An archaeal DUF91 domain-containing protein poses a problem of mixed chemistry. Near its N-terminus, a helix and a neighbouring strand present aromatic and aliphatic side chains among charged ones. A binder has to cover the nonpolar surface while leaving nearby charges and backbone groups with either a partner or access to water.

Target sequence: MNREKELLYRFIATKRIRGKWMREVPINRLNGKDPWENCLGFRIDAVCIALDGTLWLIEVKRELTRELLGQILTDSYLVHSKHRKAVIVDEVDQQMEEIFRHFDIEVFEV

Starting nanobody (VHH): QVQLVESGGGLVQPGGSLRLSCAASGFTLNDYHTYWVRQAPGKGPEWLSHMEPGSDTTKYTDSVKGRFTISRDNAKNTLYLQMNSLKPDDTAVYYCVALDPDNLSLVYWGQGTQVTVSS

Co-folded model of the target and the binder:
């Protein structure tokens, strides 16, 4: 199992966000479209429909990077329904964490 | 009913060994991702070891590599942690955790077993 999958499973097991978890979710599926229809083929690392009804869009990386920021913001832009954004990481840089939180992205270190 | 029950904790001297057991009921451990996790007072949880479903594939955190060994006995539906060369820093409550690879919302934790390493 690769490191990103390991981080995701650890986070799920903590029950910090409880609900229905799904991996590798096509964005079209979240928008009620056929996953084969054009939306650049993007998939979100994980999605959780929390017990309170909140839709969470989640990307997983070992550390906070510009690429990770671009990924989660792109996901968020393309998903039509109301949602929250989070990233799960192995290691947190304080400066990068401030940037992610500026964009209303929760940062979870596992 | 689904249950994970850890046992085998206790007081041990530095350099000693312990074997922890985690007996599962209500599901087949071999079908699940299984983990050992410990929590020392005032510290966050530490993910020590992982055994993948249906295989002997294992992973360890650096602090326990070479000292601890995860194993599974499918006939007894039991997960083990063999702990050797114990140090005072290994003092913690030890938990087993099982996660269903086919339904990530199904996660089970045991109640924990205390391990204390002290003179």
């Amino acid at each position: 199992m690769n490191r990103e999958k390991e981080l995701l499973y650890r986070f799920i097991a903590t029950k910090r966000i409880r609900g229905k978890w799904m991996r590798e979710v096509p964005i079209n599926r979240l928008n009620g479209k056929d996953p084969w229809e054009n939306c650049l083929g993007f998939r979100i690392d994980a999605v959780c429909i929390a017990l309170d009804g909140t839709l969470w869009l989640i990307e997983v990386k070992r550390e906070l990077t510009r690429e990770l920021l671009g990924q989660i913001l792109t996901d968020s832009y393309l998903v039509h329904s109301k949602h929250r954004k989070a990233v799960i990481v192995d290691e947190v840089d304080q400066q990068m964490e401030e940037i992610f939180r500026h964009f209303d992205i929760e940062v979870f270190e596992v | 009913q689904v249950q994970l029950v850890e046992s085998g904790g206790g007081l041990v001297q530095p350099g000693g060994s312990l074997r922890l057991s985690c007996a599962a009921s209500g599901f087949t451990l071999n079908d699940y991702h299984t983990y050992w996790v410990r929590q020392a007072p005032g510290k966050g949880p530490e993910w020590l070891s992982h055994m993948e479903p249906g295989s002997d594939t294992t992973k360890y955190t650096d602090s326990v590599k070479g000292r601890f060994t995860i194993s599974r006995d499918n006939a007894k539906n039991t997960l083990y942690l063999q702990m050797n060369s114990l140090k005072p820093d290994d003092t913690a409550v030890y938990y087993c955790v099982a996660l269903d690879p086919d339904n990530l919302s199904l996660v089970y934790w045991g109640q924990g077993t205390q391990v204390t390493v002290s003179s």

All structures and effects on binding described here were computed, and none was measured. Residues are numbered sequentially along each chain, without an antibody numbering scheme.

In the starting model, binder H33, L99 and L104 gathered around target Y9, while binder W47, V107 and W109 covered target A13. Binder E52 and K59 hydrogen-bonded to the backbone of target M1, and binder H50 to target E6. All mutations were in the binder, and each variant was built on and compared with the baseline, the best design up to that point.

## Variant 1: Y35I, L99S, L104Q

Combining Y35I, L99S and L104Q was predicted to be strongly deleterious. Both CDR3 leucines had rested against target Y9 and I12, with L104 also reaching target R23, whereas binder Y35 had only grazed the site. The variant could not be placed reliably, so its contacts were unknown. Trading two leucines for polar residues plausibly removed hydrophobic cover from the helix.

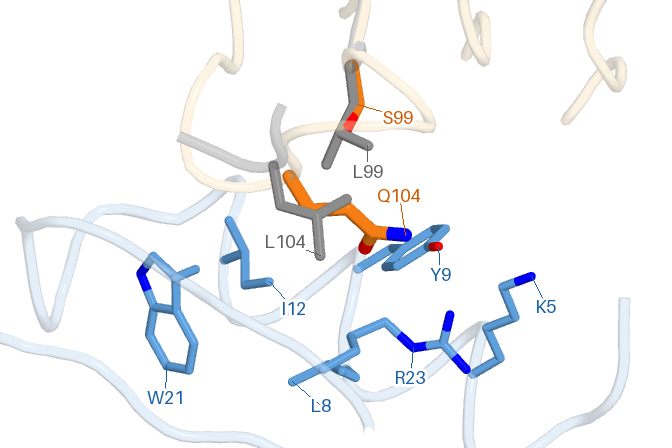
L104Q and L99S are overlaid on the earlier pose near target Y9, I12 and R23, with old side chains gray, new ones orange and target residues blue. Throughout, dashed lines are the polar contacts of just the one model drawn; only those that persist from model to model count as bonds in the text.

## Variant 2: Y35L, E52Q, L104G

With Y35L, E52Q and L104G, the design ranked far lower than the start. No dependable binding geometry emerged. Glycine has no side chain to replace the leucine against target Y9, I12 and R23, although the smaller residue at binder position 35 or a change in the bond from binder E52 to target M1 could also have mattered.

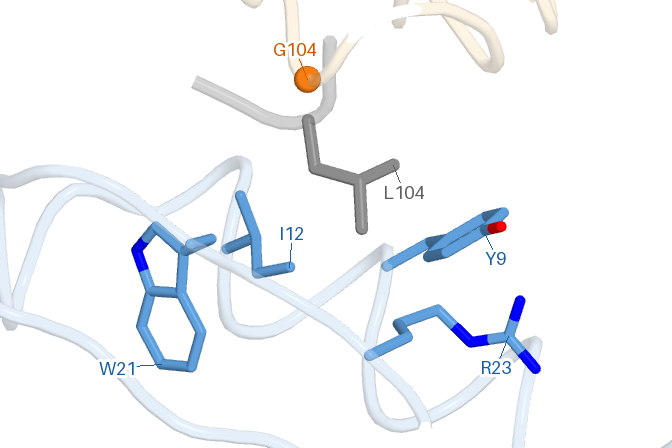
L104G is superimposed on the earlier pose beside target Y9, I12, W21 and R23.

## Variant 3: Y35W, N103T

The pair Y35W and N103T was predicted to be beneficial and entered the baseline. Where the CDR1 tyrosine had scarcely reached the target, tryptophan lay against target Y9 and hydrogen-bonded to target E6. An indole offers a broader face along with an NH donor, which may have suited these neighbours.

In CDR3, T103 brushed target W21, whereas asparagine had made no lasting contact. Binder L104 also gained packing against target W21, while binder S105 lost its hydrogen bond to that residue's backbone. The shares of the two mutations could not be separated.

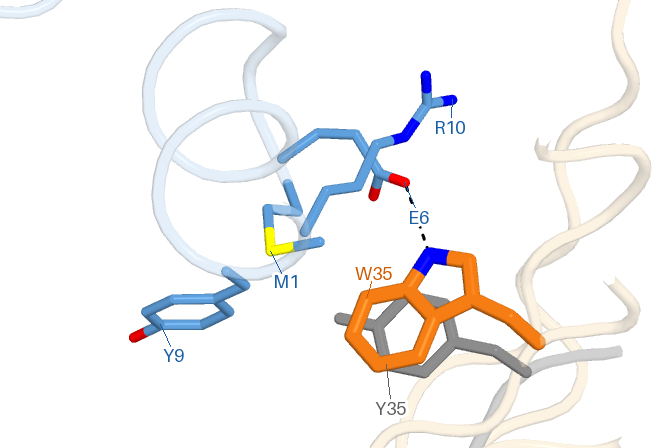
Y35W is shown with target M1, E6, Y9 and R10.

## Variant 4: W35Y, E52P

Predicted binding became much weaker with W35Y and E52P. The reversion removed the indole that had met target E6 and Y9. Proline could not reproduce the glutamate's hydrogen bond to target M1 and may have distorted CDR2, but the modelled complex was too uncertain to show this.

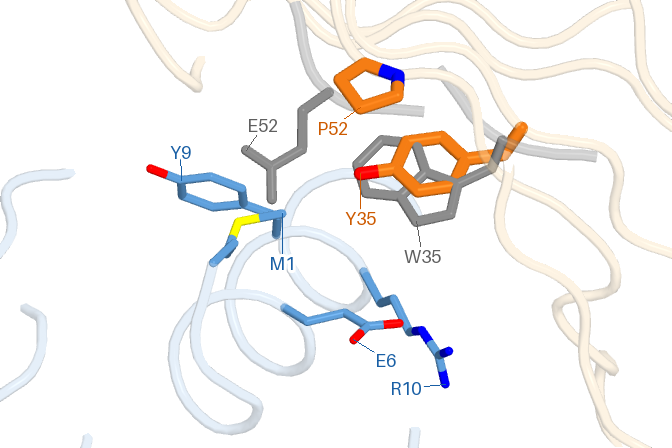
W35Y and E52P appear beside target M1, E6, Y9 and R10.

## Variant 5: L99R, S105T

The variant carrying L99R and S105T ranked far below the baseline. Binder L99 had leaned on target Y9, while binder S105 had only skimmed target G19. With no trustworthy placement to inspect, one reasonable inference was that a long, charged arginine fitted poorly where leucine had covered nonpolar surface.

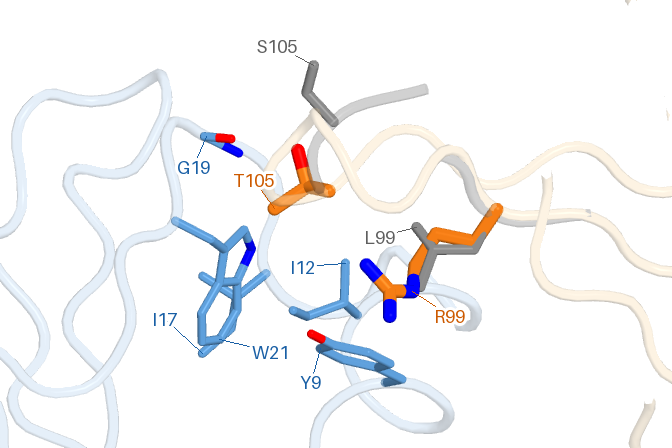
L99R and S105T are laid over the earlier pose near target Y9, I12, G19 and W21.

## Variant 6: E52R, V107T

Together, E52R and V107T were predicted to be highly deleterious. Arginine lost the glutamate's hydrogen bond to the backbone of target M1 and hardly reached that residue. Threonine, close to valine in shape, kept the packing against target A13 and K15, and its backbone gained a hydrogen bond to the latter. The visible loss was thus at binder position 52, though burying the threonine hydroxyl might also have carried a cost.

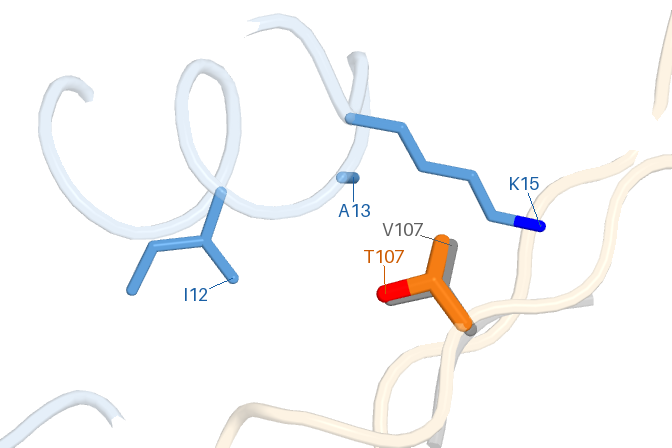
V107T is drawn with target I12, A13 and K15.

## Variant 7: H33L, L106F

Predicted binding was stronger with H33L and L106F, and both were carried forward. In CDR1, leucine sat against target M1 and Y9 as histidine had, perhaps offering a better nonpolar match. Binder position 106 had no persistent target contact before or after, so any effect there was probably indirect.

Nearby, binder W35 gained contact with target A13 and lost its hydrogen bond to target E6. Binder K59 exchanged its bond to target M1 for a salt bridge with target E6, which came with an approach to the like-charged target R3.

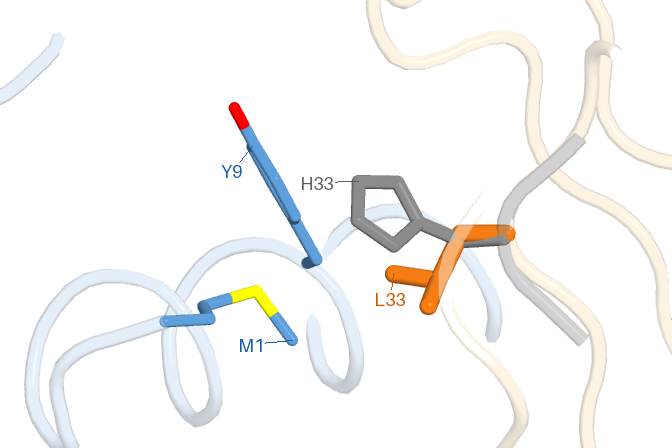
H33L is shown next to target M1 and Y9.

## Variant 8: L33N, H50S

Introducing L33N and H50S gave a much lower ranking. Binder L33 had covered target M1 and Y9, and binder H50 had covered target M1 and E6. The new interface could not be modelled with confidence, but small polar replacements would be expected to fill this region less well.

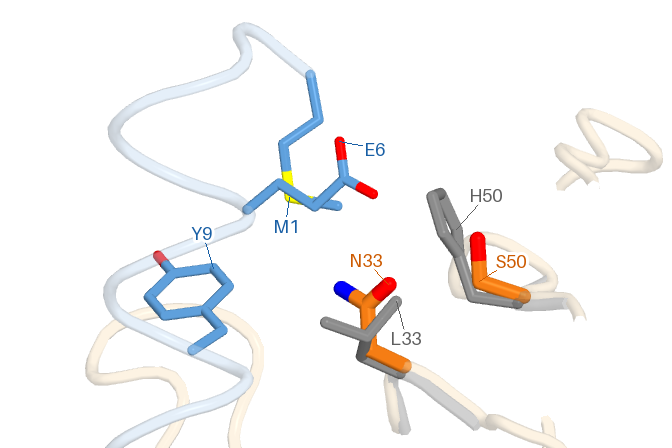
L33N and H50S are overlaid on the earlier pose with target M1, E6 and Y9.

## Variant 9: L33G, K59N

The mutations L33G and K59N made predicted binding far weaker. Glycine removed the side chain that had met target M1 and Y9, and neutral asparagine could not maintain a salt bridge to target E6. Any relief of repulsion from target R3 apparently fell short of compensating, though no reliable pose was available to check.

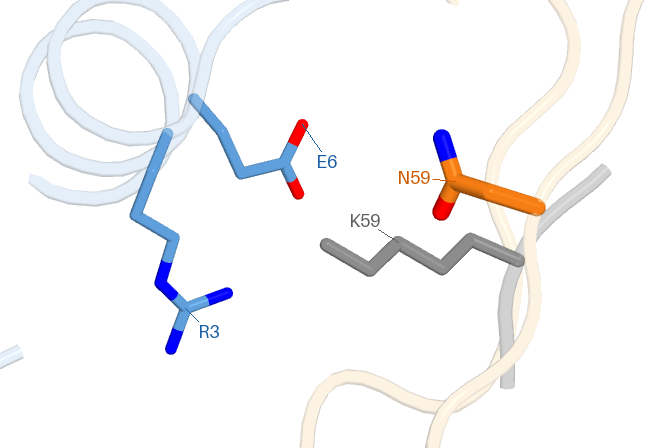
K59N appears with target R3 and E6.

## Variant 10: L33H, W35Y

Restoring two starting residues through L33H and W35Y was predicted to be strongly deleterious. Histidine still lay against target M1 and Y9. Tyrosine, however, only grazed target E6 and Y9, where tryptophan had spanned target Y9, R10 and A13. The nanobody shifted, and its K59 lost both the salt bridge to target E6 and its proximity to target R3. This suggested that the CDR1 pair helped to position CDR2 on the target.

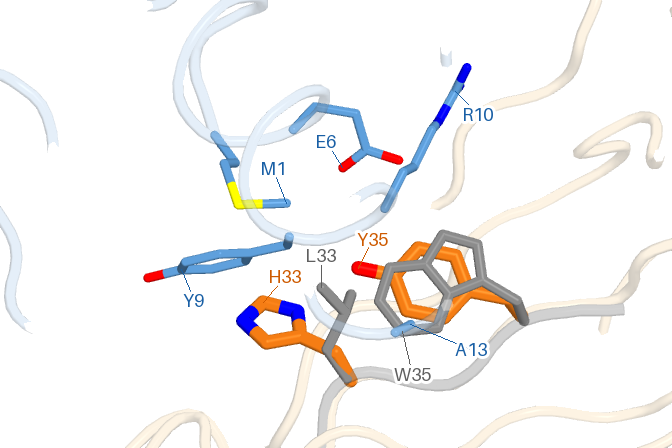
W35Y and L33H are displayed among target M1, E6, Y9, R10 and A13.

## Variant 11: N30R, T57D, P101I

The combination of N30R, T57D and P101I ranked higher and became the baseline. In CDR3, isoleucine settled against target Y9, which proline had barely reached. Binder positions 30 and 57 made no sustained target contact in either form. Extra aliphatic cover for the aromatic ring was the most visible explanation, but effects of the new charges or of loop flexibility could not be excluded.

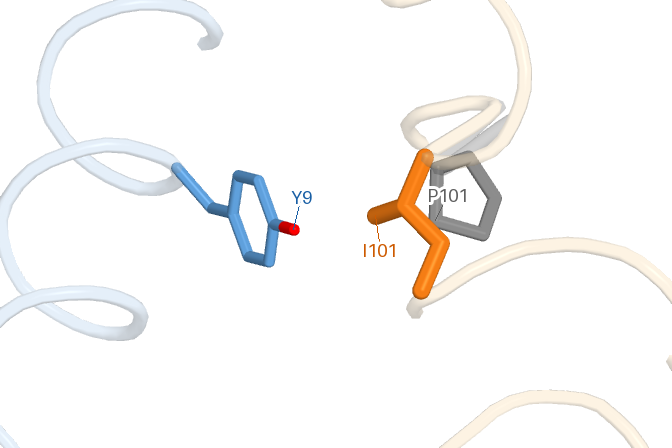
P101I is shown beside target Y9.

## Variant 12: W35V, L104Y

Much weaker binding was predicted for W35V with L104Y. Valine was probably too short to replace the indole across target Y9, R10 and A13, while tyrosine may have crowded the space that leucine occupied among target Y9, I12, W21 and R23. The variant's placement remained uncertain, leaving both ideas unconfirmed.

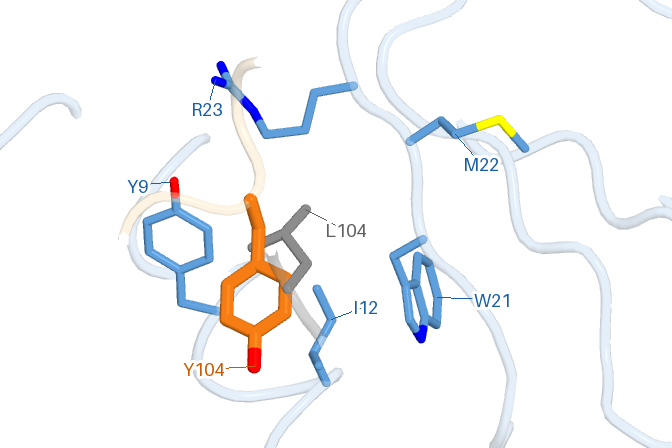
L104Y is drawn near target Y9, I12, W21 and R23.

## Variant 13: T103V, L104D

Pairing T103V with L104D left the design ranked far lower. Valine lost the threonine's faint contact with target W21. Aspartate gave up the leucine's packing and merely brushed target G19 and K20, consistent with the cost of taking a carboxylate out of water and onto a largely nonpolar patch.

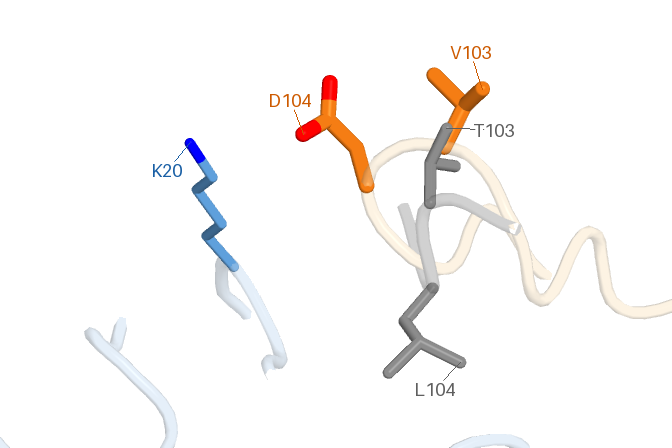
L104D and T103V appear near target K20, with the old binder laid onto the new pose.

## Variant 14: K59N, L104Q

The effect of K59N and L104Q was predicted to be severely deleterious. Asparagine lost the salt bridge and kept only a marginal contact with target E6. Glutamine still met target Y9 and I12 but no longer covered target W21 and R23. Both CDR2 and CDR3 therefore lost interactions, and either loss could have dominated.

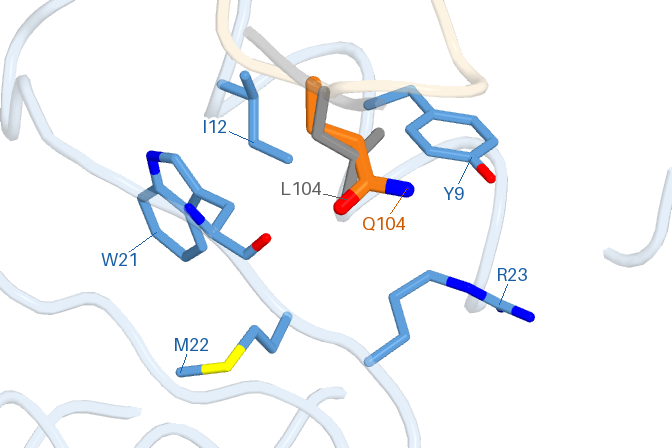
L104Q is shown with target Y9, I12, W21 and R23.

## Variant 15: E52L, L104D

With E52L and L104D, predicted binding was far weaker than for the baseline. Leucine at binder position 52 preserved packing against target M1 but lost the hydrogen bond. Aspartate made only glancing contact with target Y9, I12, W21 and R23, and formed no salt bridge with the arginine. An opposite charge nearby was evidently no guarantee of pairing.

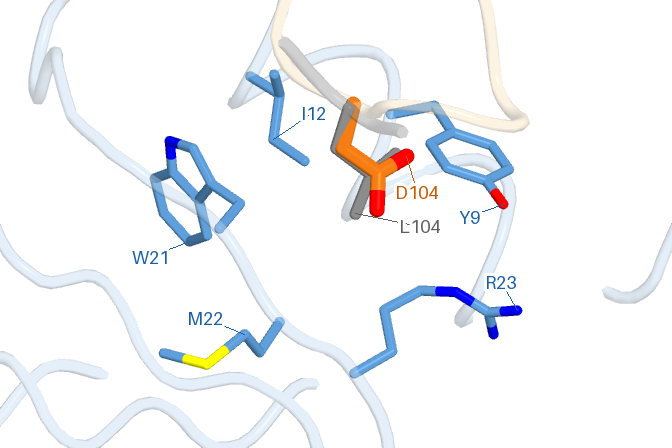
L104D is displayed alongside target Y9, I12, W21 and R23.

## Variant 16: I101L, L104F, V107R

The CDR3 mutations I101L, L104F and V107R ranked much lower as a set. Binder I101 and L104 had shared target Y9, and binder V107 had rested on target A13 and K15. No credible pose was obtained. Arginine may have been repelled by target K15, or the reshaped hydrophobic side chains may have fitted poorly.

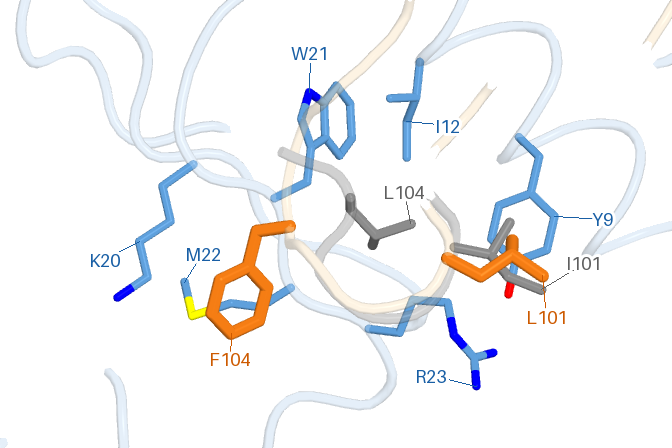
L104F and I101L are superimposed on the earlier pose near target Y9, I12, W21 and R23.

## The resulting design

The best design was variant 11, which ranked far higher than the start and had a confidently predicted interface. It carried N30R, H33L, Y35W, T57D, P101I, N103T and L106F.

Final sequence: QVQLVESGGGLVQPGGSLRLSCAASGFTLRDYLTWWVRQAPGKGPEWLSHMEPGSDDTKYTDSVKGRFTISRDNAKNTLYLQMNSLKPDDTAVYYCVALDIDTLSFVYWGQGTQVTVSS

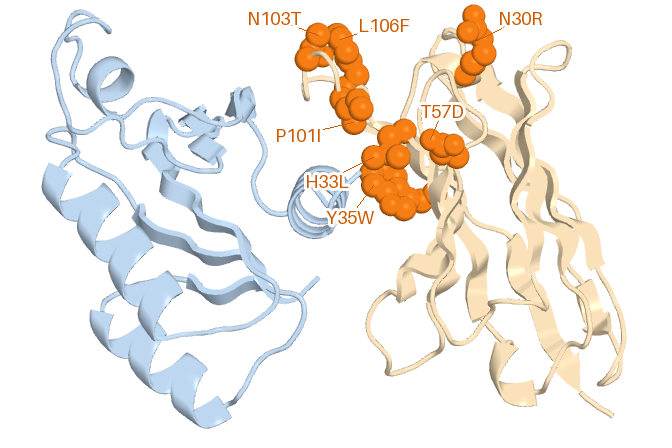
The whole final complex is shown with the target pale blue, the binder pale orange and side chains that differ from the start as orange spheres.

The predictions favored a hydrophobic enclosure around target Y9, built from aliphatic binder residues L33, L99, I101 and L104 and the broad indole of binder W35. Binder L104 extended this cover to target I12, W21 and R23. Every variant that replaced it ranked far lower, though always with other mutations present. Further along the helix, binder W47 and V107 covered target A13, and binder W109 hydrogen-bonded to its backbone.

At the polar edge, the predictions favored keeping binder E52 as a hydrogen-bond partner for the backbone of target M1, binder H50 against target M1 and E6, and a positive binder K59 paired with target E6. Because no mutation was tested alone, these preferences were inferred from combinations. The changes to avoid, as modelled, were shrinking the side chain at binder position 35, putting polar or charged groups into the hydrophobic enclosure, replacing binder L104 with glycine or an aromatic ring, and giving up the polar pairings of CDR2.